Client: What surface of the target does this binder cover?

Consultant: The target is a bacterial four helix bundle protein, and the binder lies mainly along one of its helices. That surface has an acidic and polar end, a largely nonpolar middle and a lysine-rich end, with the target's N-terminal segment alongside.

Client: The target sequence is: MKEDMKERTFQFATRIVKLCRVLDDTPGAARTLAKQLLRSGTSIGANVEEGQGSQSKADFVSKYSIACKEARETHYWLRLLVASELMTESRLSELIDESNQLIAILTTIIKKTKEGMK

The starting design, an 89-residue minibinder, is: QSFRDEFGDKGIRLAERLFRVYEEYKASGGRETRQEFFQRLAEEMVKFFEEEDDDDDDDDDDVDQIAQFFRFIQRAADNNLTLEELLNQ

Folding the sequences together gives this model.
Amino acid sequence: MKEDMKERTFQFATRIVKLCRVLDDTPGAARTLAKQLLRSGTSIGANVEEGQGSQSKADFVSKYSIACKEARETHYWLRLLVASELMTESRLSELIDESNQLIAILTTIIKKTKEGMK
Amino acid sequence: QSFRDEFGDKGIRLAERLFRVYEEYKASGGRETRQEFFQRLAEEMVKFFEEEDDDDDDDDDDVDQIAQFFRFIQRAADNNLTLEELLNQ
């Protein structure tokens, strides 16, 4: 079975939710950052889902561009959690790496689709 | 199911180009970050599709394959695989 962006971004979102549950146990900065991370990290898959249901290439590109923006924001929050010592690098390294891959994949898909619009 | 059977000659050519990017990343000895490596993979894929472009491609199949090629190269990097080893999985 081929890799499915809907499934991949859904699994990423579940891992983000689990991380945010852990962070929510700590009041202050950790809980506040968890709210930001939860919103951005789960929005990636939501926009991928909407894009795959779109009726035009322009709408598809629009939804995937939003997903890409959310992936970049998610990458930022994950790095901030490590840099602020609220989480360890070893604990977040896989999520950080996956967010990097999602950015690259979404960028590639957007560019390929834009070429097909010409 | 073999890589060639699933992706054809076009897929083999793409895999070869992406693996060259991976070899350059590995040879950099840490000077190139993983983020830069993934960005170069993305650039190479776009370049490949521009060069191999035909107007009647099924875009949905291409989109699914883009993610799969990233996963293939990630596996090579994570497990120190050769191109031959990667293609024979």

How do they meet?

Consultant: The binder's third and fourth helices cover the target from about Asp97 to Glu115. All the structures and binding outcomes we discuss are computed predictions, not measurements.

Client: Each mutant is built on the best design so far and compared with it. What happens with V46A and I66K?

Consultant: Predicted affinity decreases sharply. In the starting design, binder Val46 on helix 3 rests against target Thr108 and Lys111, and binder Ile66 on helix 4 against target Thr108 and Ile109. The mutant cannot be placed reliably on the target. Shrinking one nonpolar side chain and charging the other probably undermines this packing, though their effects cannot be separated.

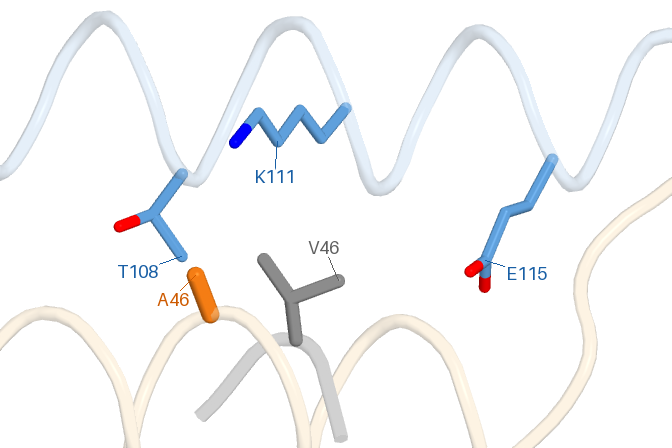
V46A, overlaid on the earlier pose, with the old side chain gray, the new one orange, and target Thr108, Lys111 and Glu115 blue. Dashes in these pictures mark polar contacts in a single prediction; the discussion ignores those that don't recur across predictions.

Client: What about Q74R?

Consultant: It comes out behind in the prediction. Binder Gln74, on helix 4, hydrogen bonds to target Gln101. Arginine trades that bond for packing and forms salt bridges with target Asp97 and Glu98, but it also approaches the target's positive Arg8. Binder Asp59 loses its salt bridge to target Lys112 as well, so the costs may outweigh the gains here.

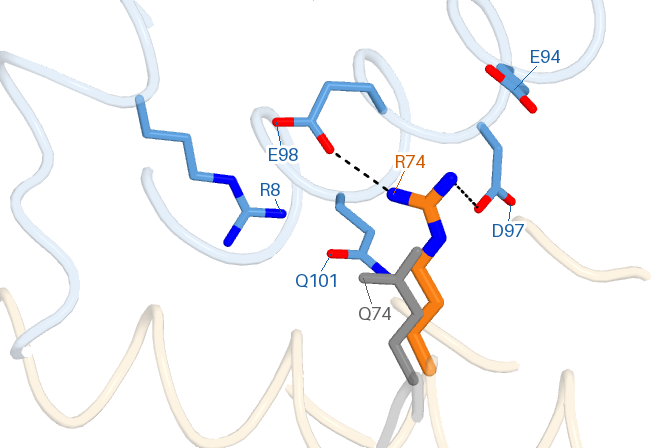
Q74R with target Arg8, Asp97, Glu98 and Gln101.

Client: And V63F with Q68R, both on helix 4?

Consultant: That mutant is a much poorer predicted binder. Binder Val63 touches target Ile109, and phenylalanine additionally reaches target Phe60 and Lys112, but binder Ile66 loses its hold on Ile109. The ring may be crowding its neighbor out. Binder position 68 only grazes the target's N-terminus either way.

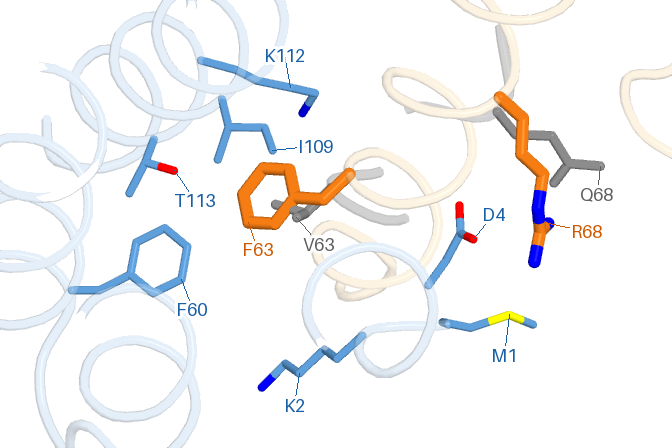
V63F and Q68R with target Met1, Lys2, Phe60, Ile109 and Lys112.

Client: Does E6D change anything?

Consultant: Predicted affinity is essentially unchanged, and the replacement is not kept. Binder Glu6, on helix 1, has no lasting target contact, and aspartate merely brushes target Met1. Elsewhere, binder Asp64 gains contacts with the target's N-terminal segment while binder Asp59 loses its bridge to target Lys112.

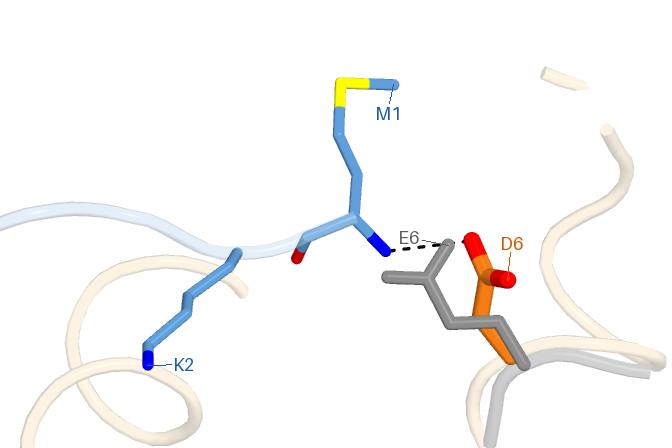
E6D with target Met1 and Lys2.

Client: How do E50T and V63L fare?

Consultant: They are predicted to diminish binding. Threonine removes the like-charge pairing of binder Glu50, on helix 3, with target Glu115, but also most of that contact. Binder Leu63 keeps target Ile109 and adds Phe60, while binder Phe38 slips off target Asp97. These contacts do not single out a cause.

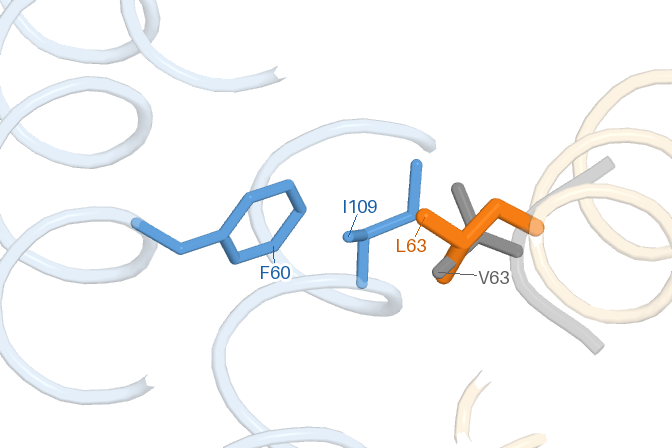
V63L with target Phe60 and Ile109.

Client: What do E50I and Q74Y do?

Consultant: Predicted affinity decreases. Binder Ile50 lies against target Glu115 without the charge repulsion. Binder Tyr74 leans on target Gln101 but lacks glutamine's hydrogen bond, and binder Phe38 again loses target Asp97. The missing bond may contribute, though neither replacement is isolated.

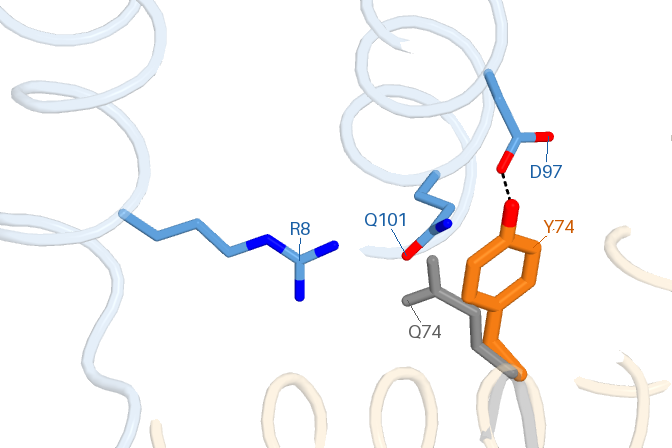
Q74Y with target Arg8, Asp97 and Gln101.

Client: What about A42S?

Consultant: It is predicted to boost binding, and this mutant becomes the best design so far. Binder Ala42, on helix 3, sits against target Ala104. Serine is only slightly larger, and its hydroxyl hydrogen bonds to target Thr108. Binder Ile66 also gains contact with target Lys112. The likely benefit is a polar bond that needs very little extra room.

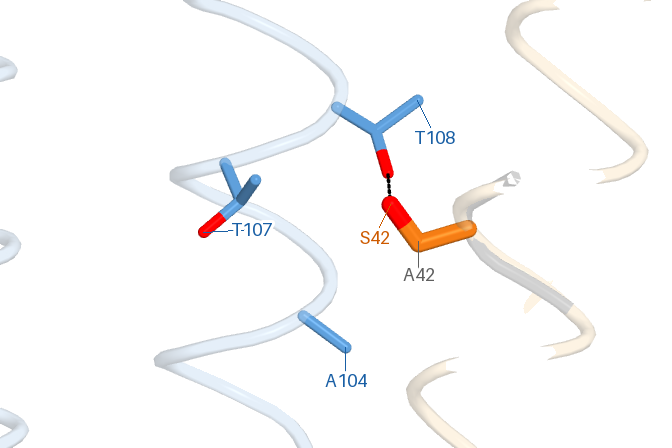
A42S with target Ala104, Thr107 and Thr108.

Client: Building on that, what of Q35M with S42D?

Consultant: The pair is predicted to be severely damaging. Beforehand, binder Gln35 on helix 3 touches target Asn100, and binder Ser42 bonds to target Thr108. Afterward, no dependable arrangement of the complex emerges. Burying a charge at position 42 is a plausible cause, but the methionine may share the blame.

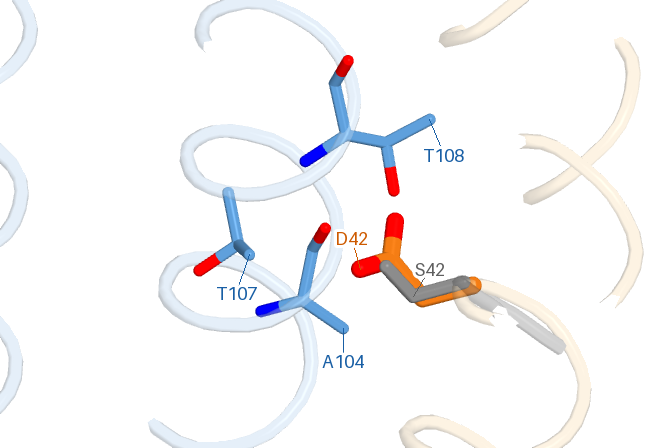
S42D, overlaid on the earlier pose, with target Ala104, Thr107 and Thr108.

Client: And S42K alone?

Consultant: It comes out far behind in the prediction. The serine hydroxyl that bonds to target Thr108 is gone, and the binder has no trustworthy placement. This time position 42 alone is responsible. I infer a tight site that accepts alanine and prefers serine, but accommodates larger, charged side chains badly.

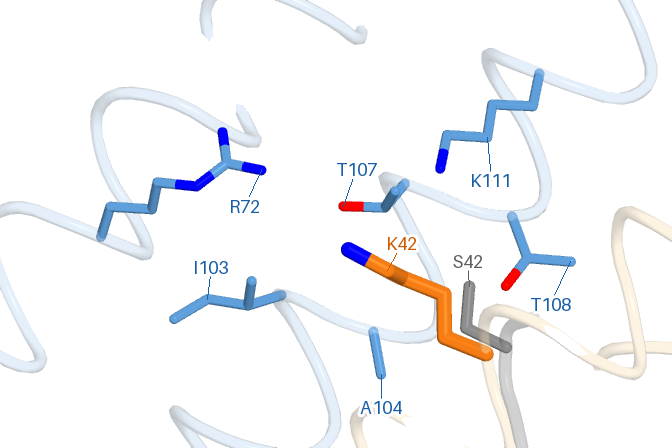
S42K, overlaid on the earlier pose, with target Ala104, Thr107, Thr108 and Lys111.

Client: How about F49H and R71F?

Consultant: This is a poorer predicted binder. At binder position 49 on helix 3, histidine meets target Lys112 as phenylalanine does. Binder Arg71 on helix 4 forms a salt bridge with target Glu3, whereas phenylalanine there hardly reaches target Glu3 or Arg8. The bridge from binder Asp59 to target Lys112 also goes, so lost charge pairing may be the reason.

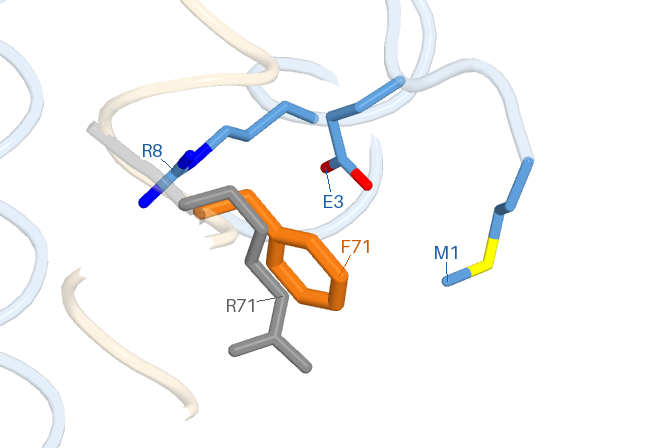
R71F with target Met1, Glu3 and Arg8.

Client: What happens with F38Y and D64N?

Consultant: Predicted affinity increases, and both join Ser42 in the best design so far. On helix 3, binder Tyr38 keeps phenylalanine's packing against target Asp97, Asn100 and Gln101, and adds hydrogen bonds to Asp97 and Gln101. On helix 4, binder Asp64 only skims target Glu3, while asparagine settles against target Glu3 and Asp4 and bonds to the backbone of Met5. A neutral amide probably suits those acidic neighbors better. Either replacement, or both, could supply the gain.

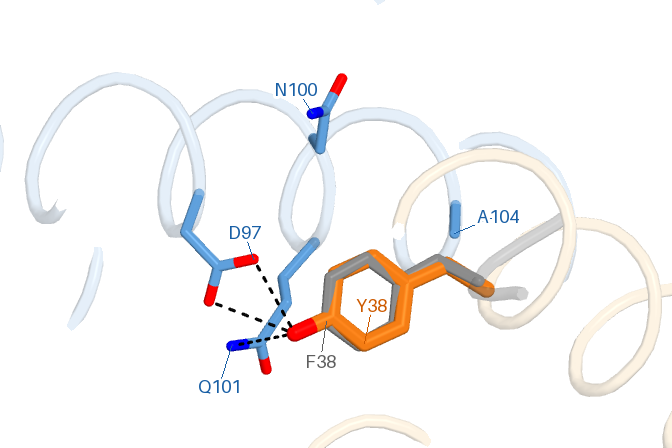
F38Y with target Asp97, Asn100, Gln101 and Ala104.

Client: And Q35I with N64D?

Consultant: Together they are predicted to diminish binding. Binder Ile35 touches target Asn100 just as glutamine does. Binder Asp64, however, gives up asparagine's packing and its bond to the target's Met5 backbone, and is left brushing target Lys2 and Asp4. That fits repulsion from an acidic patch, without clearing Q35I.

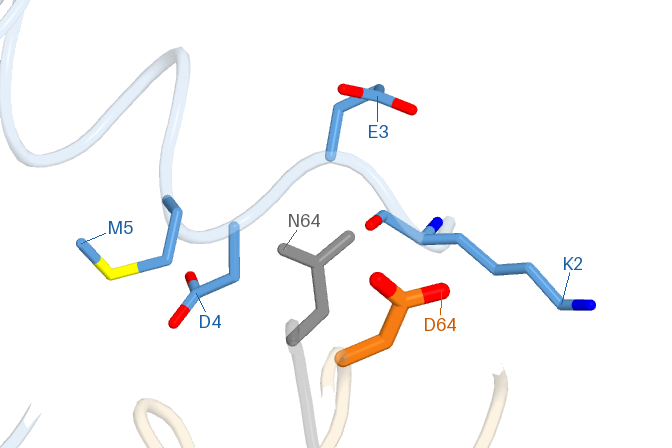
N64D with target Lys2, Glu3, Asp4 and Met5.

Client: What do V46I and F49W give?

Consultant: They are predicted to be tolerated, with no clear gain, and are not carried forward. Binder Ile46 keeps target Thr108 and Lys111 and adds Lys112, which binder Trp49 contacts as phenylalanine does. Binder Gln35 loses target Asn100. The extra bulk seems to buy nothing overall.

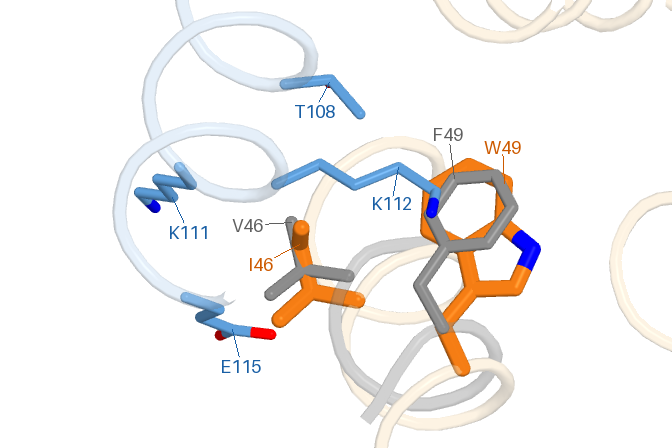
V46I and F49W with target Thr108, Lys111, Lys112 and Glu115.

Client: What about F7L with Q74R?

Consultant: This mutant comes out ahead in the prediction and becomes the best design so far. Binder position 7, on helix 1, makes no persistent target contact with either side chain. Binder Arg74 again exchanges the hydrogen bond to target Gln101 for salt bridges with Asp97 and Glu98, still near Arg8. The backbones of binder Ala67 and Phe70 gain hydrogen bonds to target Arg8 and Gln101 respectively, and binder Ile66 gains target Ile105.

Client: Why does that differ from Q74R alone?

Consultant: The binder now also carries Leu7, Tyr38, Ser42 and Asn64. These may seat helix 4 so that arginine pays off, or Leu7 may help through the binder's own fold. The contacts do not settle it.

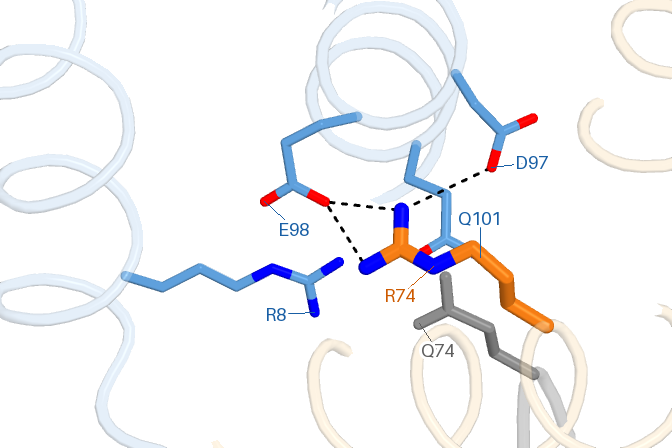
Q74R with target Arg8, Asp97, Glu98 and Gln101.

Client: How do E6R and D59F fare?

Consultant: Predicted affinity holds about level, so neither is kept. Binder position 6 stays off the target. Binder Asp59, on helix 4, now only grazes target Lys57, and phenylalanine there reaches target Phe60 and Thr113. Meanwhile target Gln101 loses its hydrogen bond from binder Tyr38 and its packing with binder Phe70, perhaps offsetting that gain.

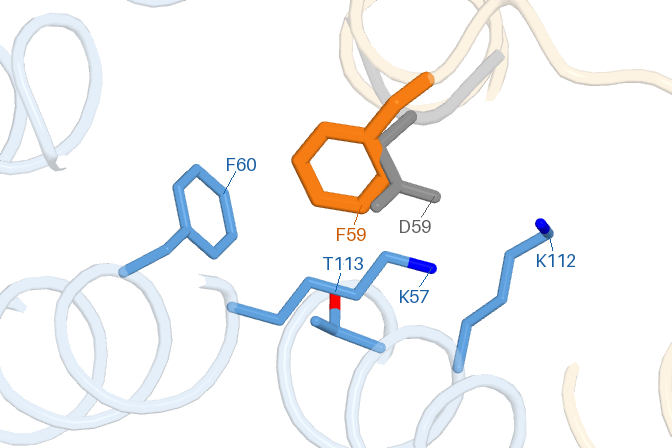
D59F with target Lys57, Phe60, Lys112 and Thr113.

Client: And V46L?

Consultant: It is predicted to be damaging. Leucine retains valine's contacts with target Thr108 and Lys111 and adds Lys112. Farther away, binder Tyr38 loses its bond to target Gln101, and binder Val63 and Asn64 lose packing on target Met5 and Glu3 respectively. Valine and isoleucine both branch next to the backbone, so leucine's different shape may shift the binder.

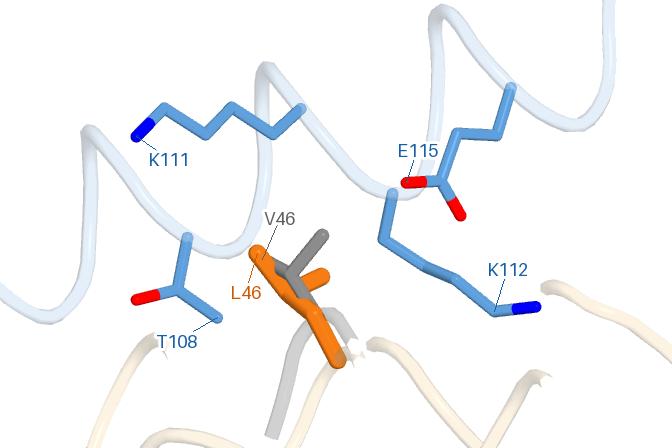
V46L with target Thr108, Lys111, Lys112 and Glu115.

Client: What happens with N64D and R74Q?

Consultant: Predicted affinity decreases. Binder Asp64 keeps the bond to the target's Met5 backbone but puts its charge near target Asp4. Binder Gln74 lacks arginine's salt bridges and scarcely reaches target Asp97 or Gln101, and the backbone bonds from binder Ala67 and Phe70 disappear. Both reversions plausibly cost something.

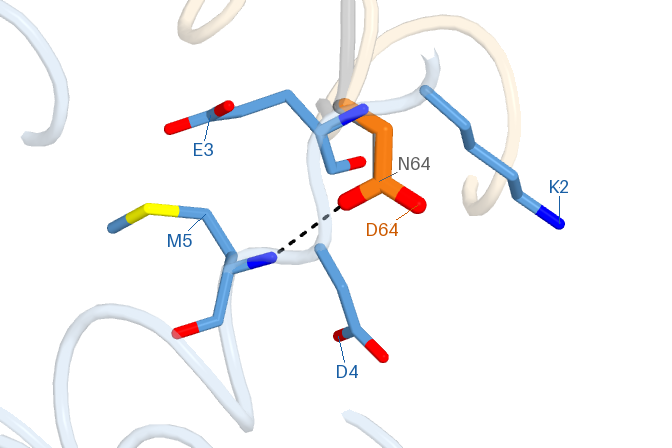
N64D with target Lys2, Glu3, Asp4 and Met5.

Client: How about K26R with D59F?

Consultant: The prediction is about even, and the best design so far stands. Binder position 26, on helix 2, has no stable target contact before or after. Binder Phe59 loses aspartate's faint touch on target Lys57 and this time finds no steady partner, which suggests its packing is unreliable.

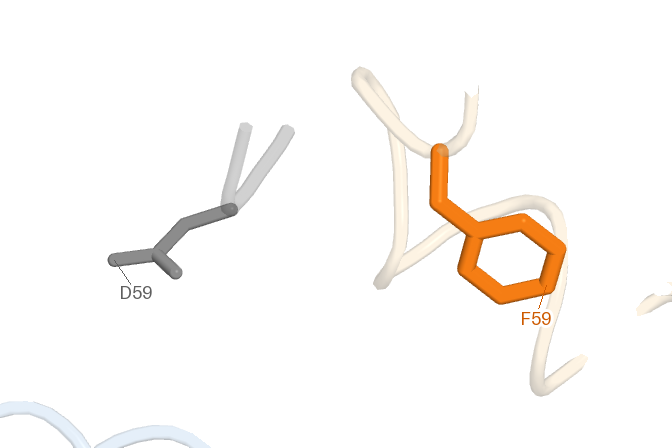
D59F, with the old binder overlaid on the new pose and no target residue near enough to draw.

Client: Which design is best overall?

Consultant: The one carrying F7L, F38Y, A42S, D64N and Q74R. It is a far better predicted binder than the start, with a confidently modelled interface. Its sequence is: QSFRDELGDKGIRLAERLFRVYEEYKASGGRETRQEFYQRLSEEMVKFFEEEDDDDDDDDDDVNQIAQFFRFIRRAADNNLTLEELLNQ

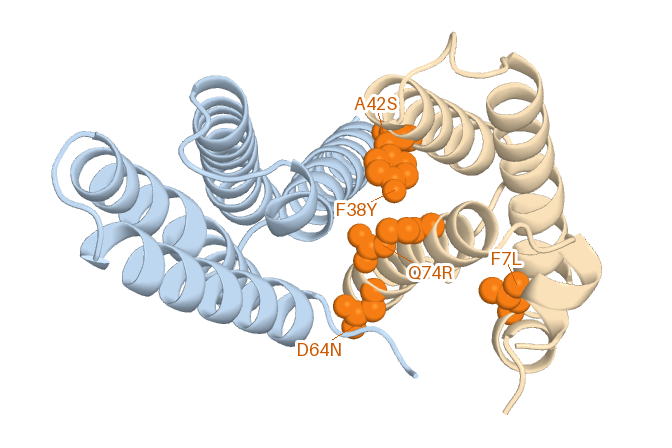
The whole final complex, with the target pale blue, the binder pale orange and the side chains that differ from the start as orange spheres.

Client: So what does this target want from a binder?

Consultant: The predictions favor a nonpolar center, with binder Met45, Val46, Val63, Ile66 and Phe70 covering target Ala104, Ile105, Thr108 and Ile109, and a small serine at binder position 42 bonding to target Thr108.

Around that center, they favor matched polar groups. Binder Tyr38 offers target Asp97 and Gln101 both a ring and a hydroxyl. Neutral Asn64 and positive Arg71 on the binder face the target's acidic N-terminal patch, while binder Phe49 and Asp62 meet target Lys112. Binder Arg74 pairs with target Asp97 and Glu98, though it is favored only in combination with other replacements. Of the kept changes, only Ser42 shows a predicted benefit on its own.

The predictions argue against large or charged side chains at binder position 42 and leucine at 46. Less certainly, since the evidence comes from pairs, they disfavor lysine at 66, extra bulk at 63, an acid at 64 and phenylalanine at 71. Larger side chains often touch more of this target without raising predicted affinity, so judge each new contact alongside those lost elsewhere.